Engineer: The target is the DUF5071 domain-containing protein from Paenibacillus.

Target sequence: MAAGYKLAYSRKVCNLLLTVPKETVPYVAEVLNGGDDIWKEWCLQCYVSQLPEEFRHPLETQIQRIAYNPTKGEELEEVHITARELLKDFS

Starting binder sequence: DEEEDEEEEEEIIKEFEKLGDAFVEAKKEIEEIDEEDEEEKEILRLKLNSLIGIIFELQKKLIRIWYRRERRRRRRRRRKEEEEEEKKKKKKQ

Analyst: Every structure and outcome here is a computed prediction, with no binding measurements behind it.

Engineer: What does F16P/F56Y do to the binder?

Analyst: Predicted binding is greatly reduced, with no reliable pose. In the starting design, helix 1's Phe16 rests against target Tyr9 and Val13, while helix 2's Phe56 sits among target Leu17, Tyr27, Val28, Val31, Trp39 and Cys43. Proline may disrupt its helix, and tyrosine's hydroxyl may not suit that greasy pocket.

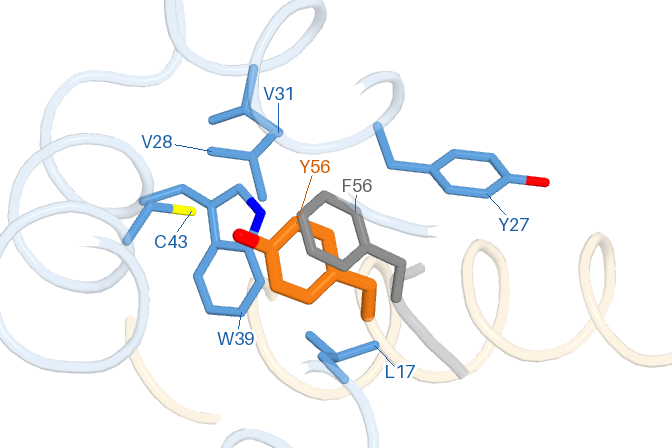
F56Y near target Leu17, Tyr27, Val28 and Trp39, with the old side chain gray, the new one orange and target residues blue. Only one of the repeated predictions is pictured each time, with dashes for its possible hydrogen bonds; the description keeps to bonds found in a majority of the models.

Engineer: And Q59L/L62F, both on helix 2?

Analyst: This mutant is predicted to bind more tightly and becomes the best design so far. Leu59 gives up glutamine's hydrogen bond to target Ser10 and its contact with Val13, instead packing against Ser10 and Trp39. Position 62 shifts from target Tyr9 to Ser10. Nonpolar cover may suit this patch, though either substitution could be responsible.

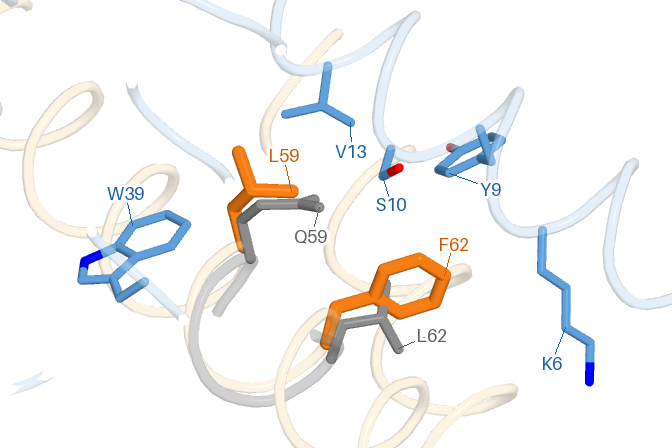
Q59L/L62F beside target Tyr9, Ser10, Val13 and Trp39.

Engineer: Building on that, what about F23Q/L48K?

Analyst: It ranks far lower. Helix 1's Phe23 covers target Leu16 and Val20, whereas glutamine only grazes Val20. Lys48 forms a salt bridge with target Glu23, but an exposed charge pair probably cannot repay the lost hydrophobic packing.

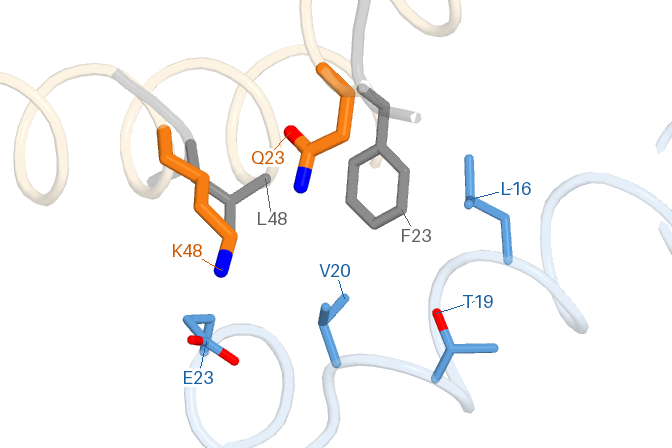
F23Q/L48K with target Leu16, Val20 and Glu23.

Engineer: How does F16W/L48Q fare?

Analyst: It is expected to hurt. Trp16 reaches target Tyr9 and Ser10 as well as the Val13 that phenylalanine touches, and Gln48 stays marginal, like the leucine. Binder Lys27 loses its hydrogen bond to target Thr19, so the larger ring may be shifting helix 1.

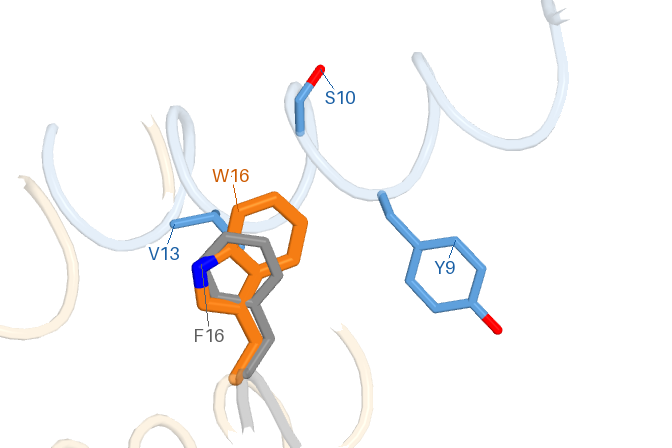
F16W against target Tyr9, Ser10 and Val13.

Engineer: What happens with E6M/I55L?

Analyst: Predicted binding is improved, and both substitutions are carried forward. Position 6 has no lasting target contact either way. On helix 2, Leu55 keeps isoleucine's contact with target Leu17 and adds Val13. Leucine's different branching may fit these aliphatic neighbours better, and it favors helices, though Met6 could also contribute.

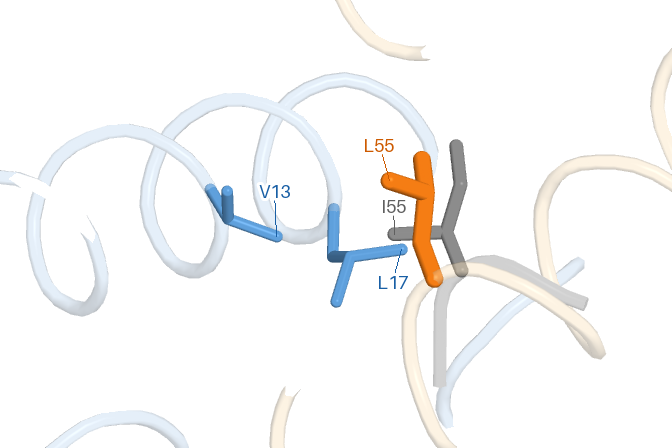
I55L next to target Val13 and Leu17.

Engineer: And G20Y/R73W?

Analyst: The pair is predicted to bind much more weakly. Gly20 only brushes target Leu16, while tyrosine lies against both Lys12 and Leu16. Position 73 stays off the target. Binder Leu55 loses target Leu17, suggesting that the added bulk props the proteins apart.

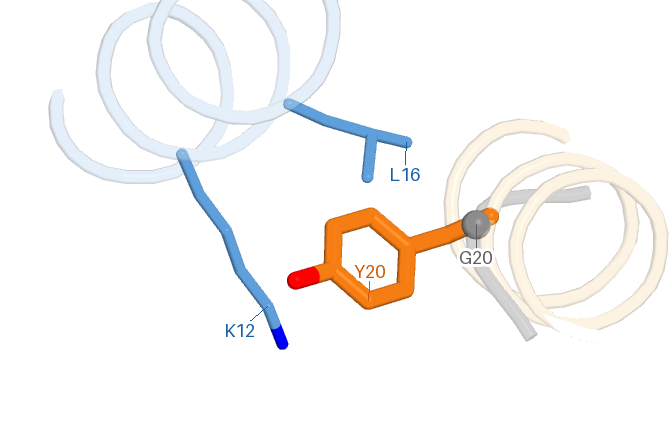
G20Y beside target Lys12 and Leu16.

Engineer: What about L48G/L59F?

Analyst: It ranks far lower, and no dependable binding mode emerges. Leu48 hardly meets target Val20, but glycine could destabilize helix 2. Phenylalanine may also crowd the space Leu59 occupies by target Ser10 and Trp39.

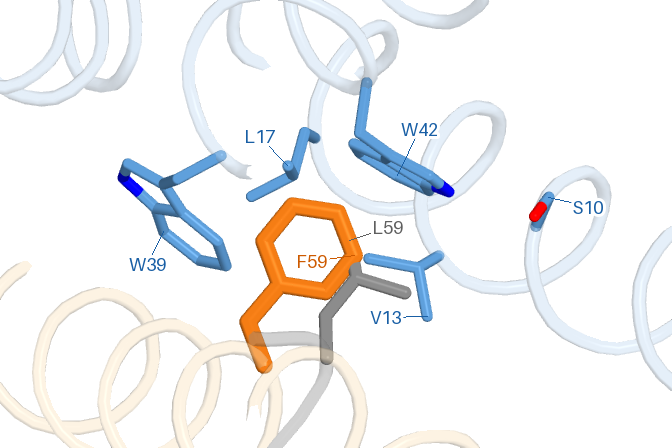
L59F near target Ser10, Val13, Trp39 and Trp42.

Engineer: Where does N49R/F56R land?

Analyst: Predicted binding is sharply reduced, and the binder's placement becomes uncertain. Asn49 only skims target Glu23, but Phe56 fills the pocket of target Leu17, Thr24, Tyr27, Val28 and Trp39. Burying arginine's charge there is likely costly.

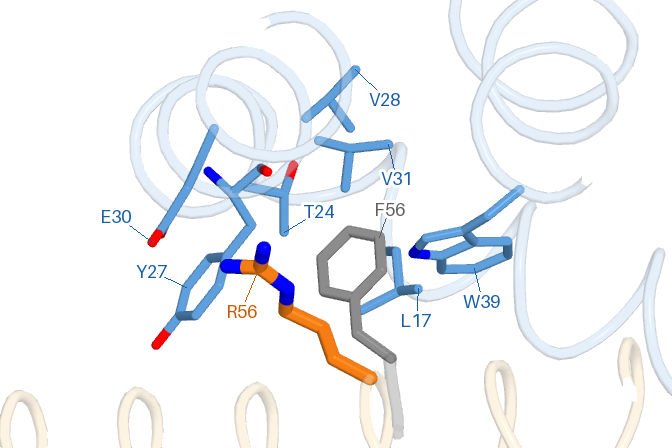
F56R laid onto the earlier design's pose, near target Leu17, Tyr27, Val28 and Trp39.

Engineer: And F16I/F23Y, both on helix 1?

Analyst: They are expected to hurt badly, leaving no trustworthy pose. Isoleucine replaces the ring on target Val13 with a shorter, branched side chain, and tyrosine brings a hydroxyl toward the nonpolar target Leu16 and Val20. Either could spoil the fit.

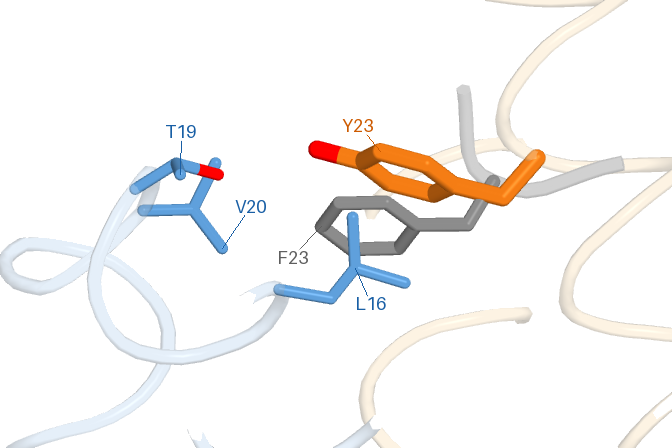
F23Y near target Leu16, Thr19 and Val20.

Engineer: What does F56Y/E70L give?

Analyst: It ranks far lower, again without a settled pose. Glu70 has no regular target contact, so suspicion falls on Tyr56, now without proline alongside it. The pocket around target Leu17, Val28 and Trp39 may offer its hydroxyl neither room nor a partner.

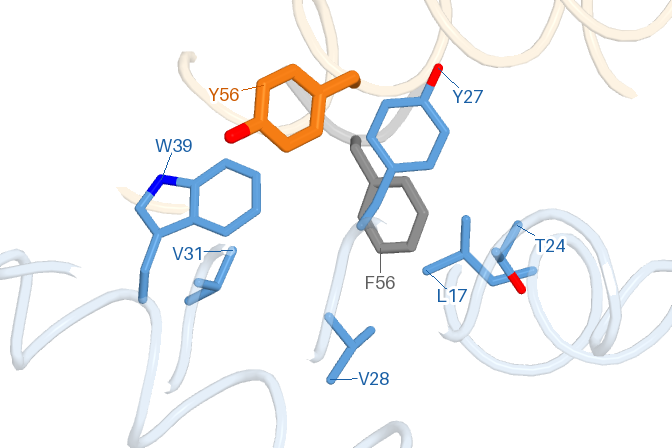
F56Y among target Leu17, Thr24, Tyr27, Val28 and Trp39.

Engineer: How about G53L/W66Y on helix 2?

Analyst: Predicted binding is essentially unchanged, so neither is kept. Leu53 lies against target Tyr27, which glycine scarcely reaches. Trp66 contacts target Leu7 and Trp42, while the smaller tyrosine only grazes Leu7. A gain and a loss may cancel.

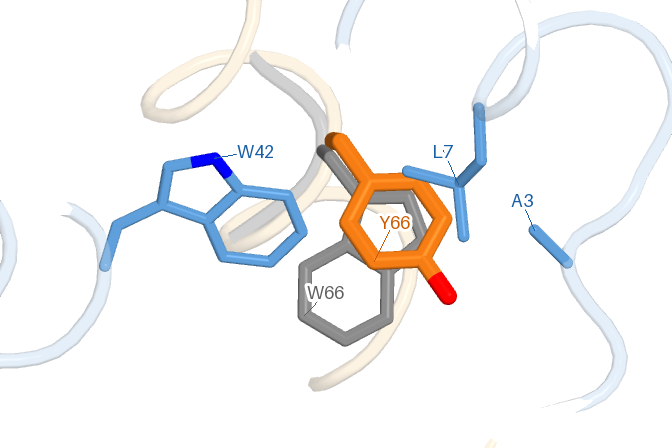
W66Y near target Ala3, Leu7 and Trp42.

Engineer: And I13R/F56I?

Analyst: This mutant is predicted to bind far more weakly. Arg13 keeps isoleucine's contact with target Tyr9 and hydrogen-bonds to Tyr5, but sits near the like-charged target Lys6. Of Phe56's pocket contacts, Ile56 retains only target Tyr27, suggesting that being hydrophobic is not enough without the ring's reach.

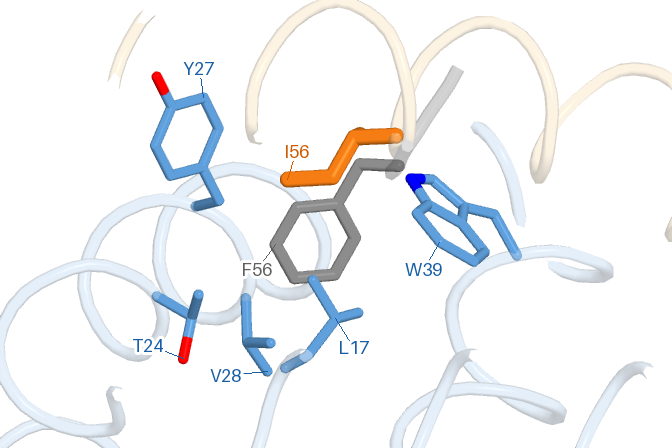
F56I with target Leu17, Tyr27, Val28 and Trp39.

Engineer: What comes of L59M/R73T?

Analyst: It ranks much lower. Met59 keeps leucine's contacts with target Ser10 and Trp39 and adds Val13 and Trp42, while position 73 remains away from the target. The contacts do not explain the drop.

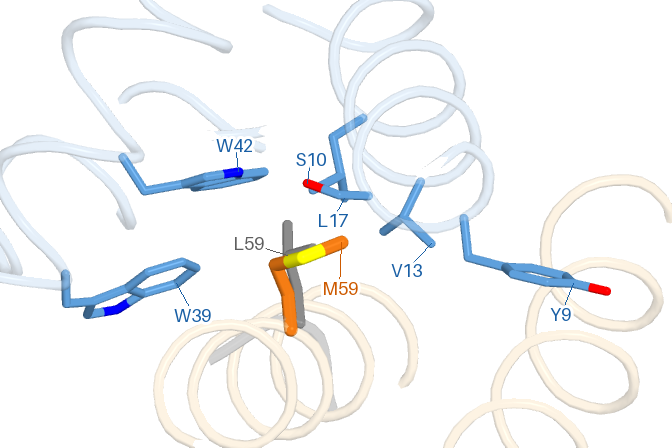
L59M among target Ser10, Val13, Trp39 and Trp42.

Engineer: And E9F/F23M?

Analyst: Predicted binding is reduced. Phe9 still touches target Lys6 but cannot make glutamate's salt bridge. Met23 covers target Leu16 and Val20 as phenylalanine does, yet binder Lys27 loses its hydrogen bond to target Thr19. The missing charge or the more flexible side chain could be responsible.

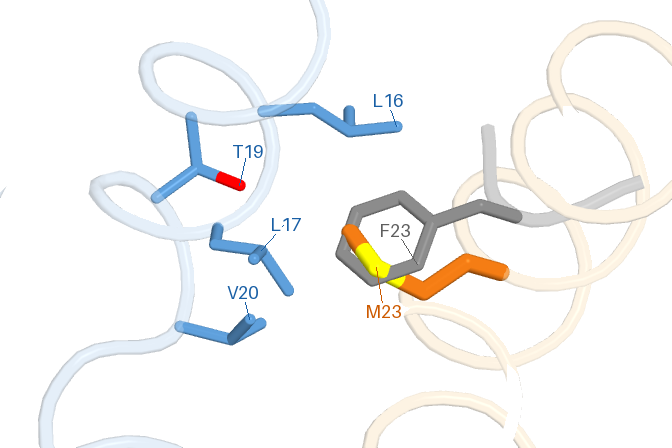
F23M beside target Leu16, Thr19 and Val20.

Engineer: What about F23Y/R64I?

Analyst: It is expected to hurt severely, and the pose is unreliable. Isoleucine cannot make Arg64's salt bridge to target Asp36. This is also the second poorly placed mutant with Tyr23, hinting that a hydroxyl is unwelcome by target Leu16 and Val20.

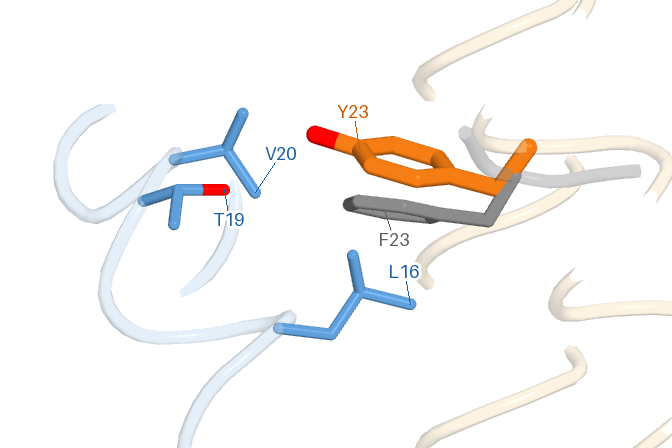
F23Y alongside target Leu16, Thr19 and Val20.

Engineer: How does F23L/L59E compare?

Analyst: It ranks far below the best design so far. Leu23 preserves the contacts with target Leu16 and Val20, and Glu59 gains hydrogen bonds to target Ser10 and Trp42. However, binder Ile52 and Phe56 both lose target Leu17. Those new bonds may not repay stripping water from a carboxylate.

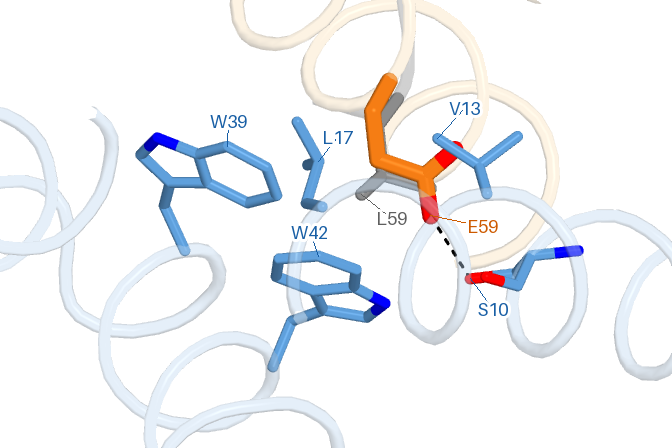
L59E with target Ser10, Val13, Trp39 and Trp42.

Engineer: And G53L/R64H?

Analyst: It is predicted to bind more tightly and becomes the best design so far. Leu53 again rests on target Tyr27, this time with Trp66 intact. His64 trades arginine's salt bridge with target Asp36 for a hydrogen bond and adds packing on target Ile38, while binder Lys60 also loses its bridge to Asp36. Close packing may matter more than charge here, though neither substitution appears alone.

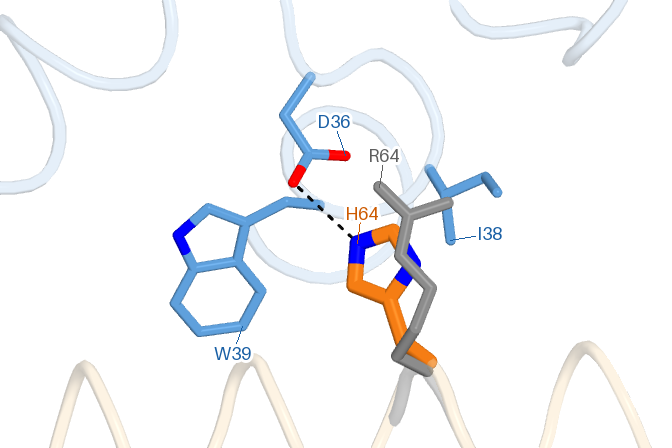
R64H near target Asp36, Ile38 and Trp39.

Engineer: From there, what does I13E/L59F do?

Analyst: Predicted binding is greatly reduced. Glu13 still touches target Tyr9, but puts a charge where isoleucine is nonpolar. Phe59 extends beyond leucine's contacts to target Tyr9, Val13 and Trp42, while binder Phe23 and Lys27 lose target Val20. The ring may wedge the binder out of position.

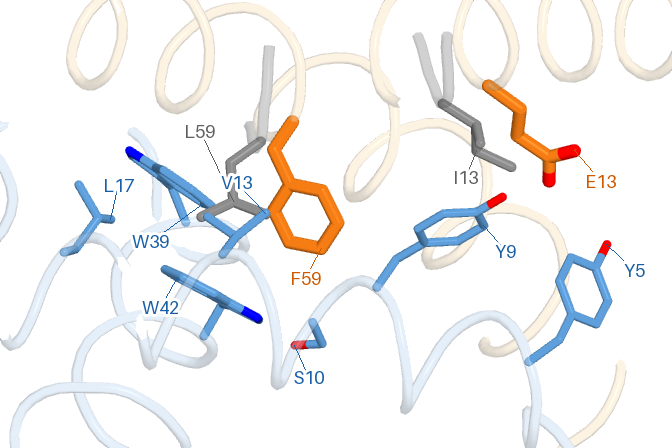
I13E/L59F with target Tyr9, Ser10, Val13, Trp39 and Trp42.

Engineer: And F23A/K60R?

Analyst: It ranks far lower. Arg60 keeps lysine's contact with target Trp39 and restores a salt bridge to Asp36. Ala23, though, loses target Val20 and hardly reaches Leu16, and binder Ile52 and Leu55 come away from target Leu17. Removing the ring probably loosens this whole hydrophobic cluster.

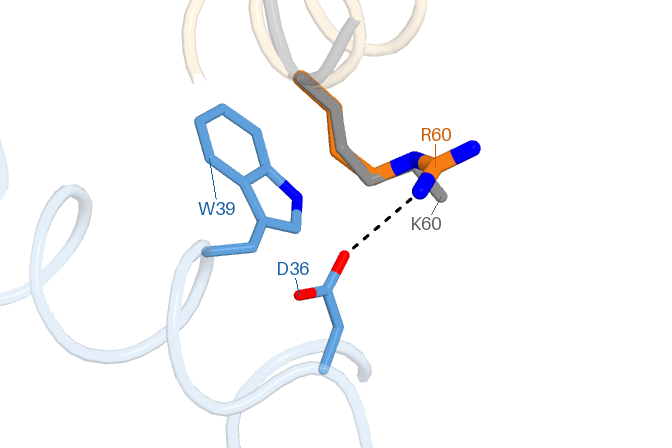
K60R beside target Asp36 and Trp39.

Engineer: Which design is best overall?

Analyst: The one carrying E6M/G53L/I55L/Q59L/L62F/R64H, which is predicted to bind far more tightly than the start, with a confidently modelled interface.

Final binder sequence: DEEEDMEEEEEIIKEFEKLGDAFVEAKKEIEEIDEEDEEEKEILRLKLNSLILILFELLKKFIHIWYRRERRRRRRRRRKEEEEEEKKKKKKQ

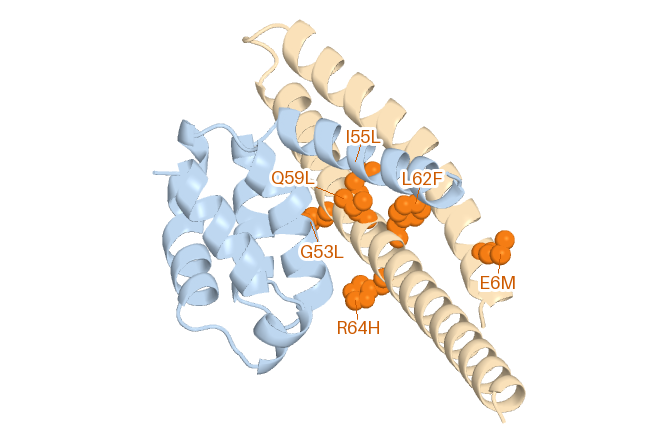
The final complex, with the target pale blue, the binder pale orange and side chains that differ from the start as orange spheres.

Engineer: So what does this target want from a binder?

Analyst: The predictions favor a closely fitted hydrophobic face, though paired substitutions make each position's role an inference. Binder Phe56 fills the pocket around target Leu17, Tyr27, Val28 and Trp39, Phe23 covers target Leu16 and Val20, and Phe16 meets target Tyr9 and Val13. Every mutant replacing one of these rings ranks lower. Around them, the predictions favor leucines at 53, 55 and 59, isoleucine at 13, phenylalanine at 62 and tryptophan at 66.

Polar side chains fit at the rim, with binder Glu9 at target Lys6, Lys27 at Thr19 and His64 at Asp36. The predictions argue against hydroxyls at 23 and 56, charges at 13, 56 and 59, extra bulk at 20 and 59, and proline or new glycines in the helices. They also disfavor trading central packing for a salt bridge, and extra contacts alone are no sign of a better fit.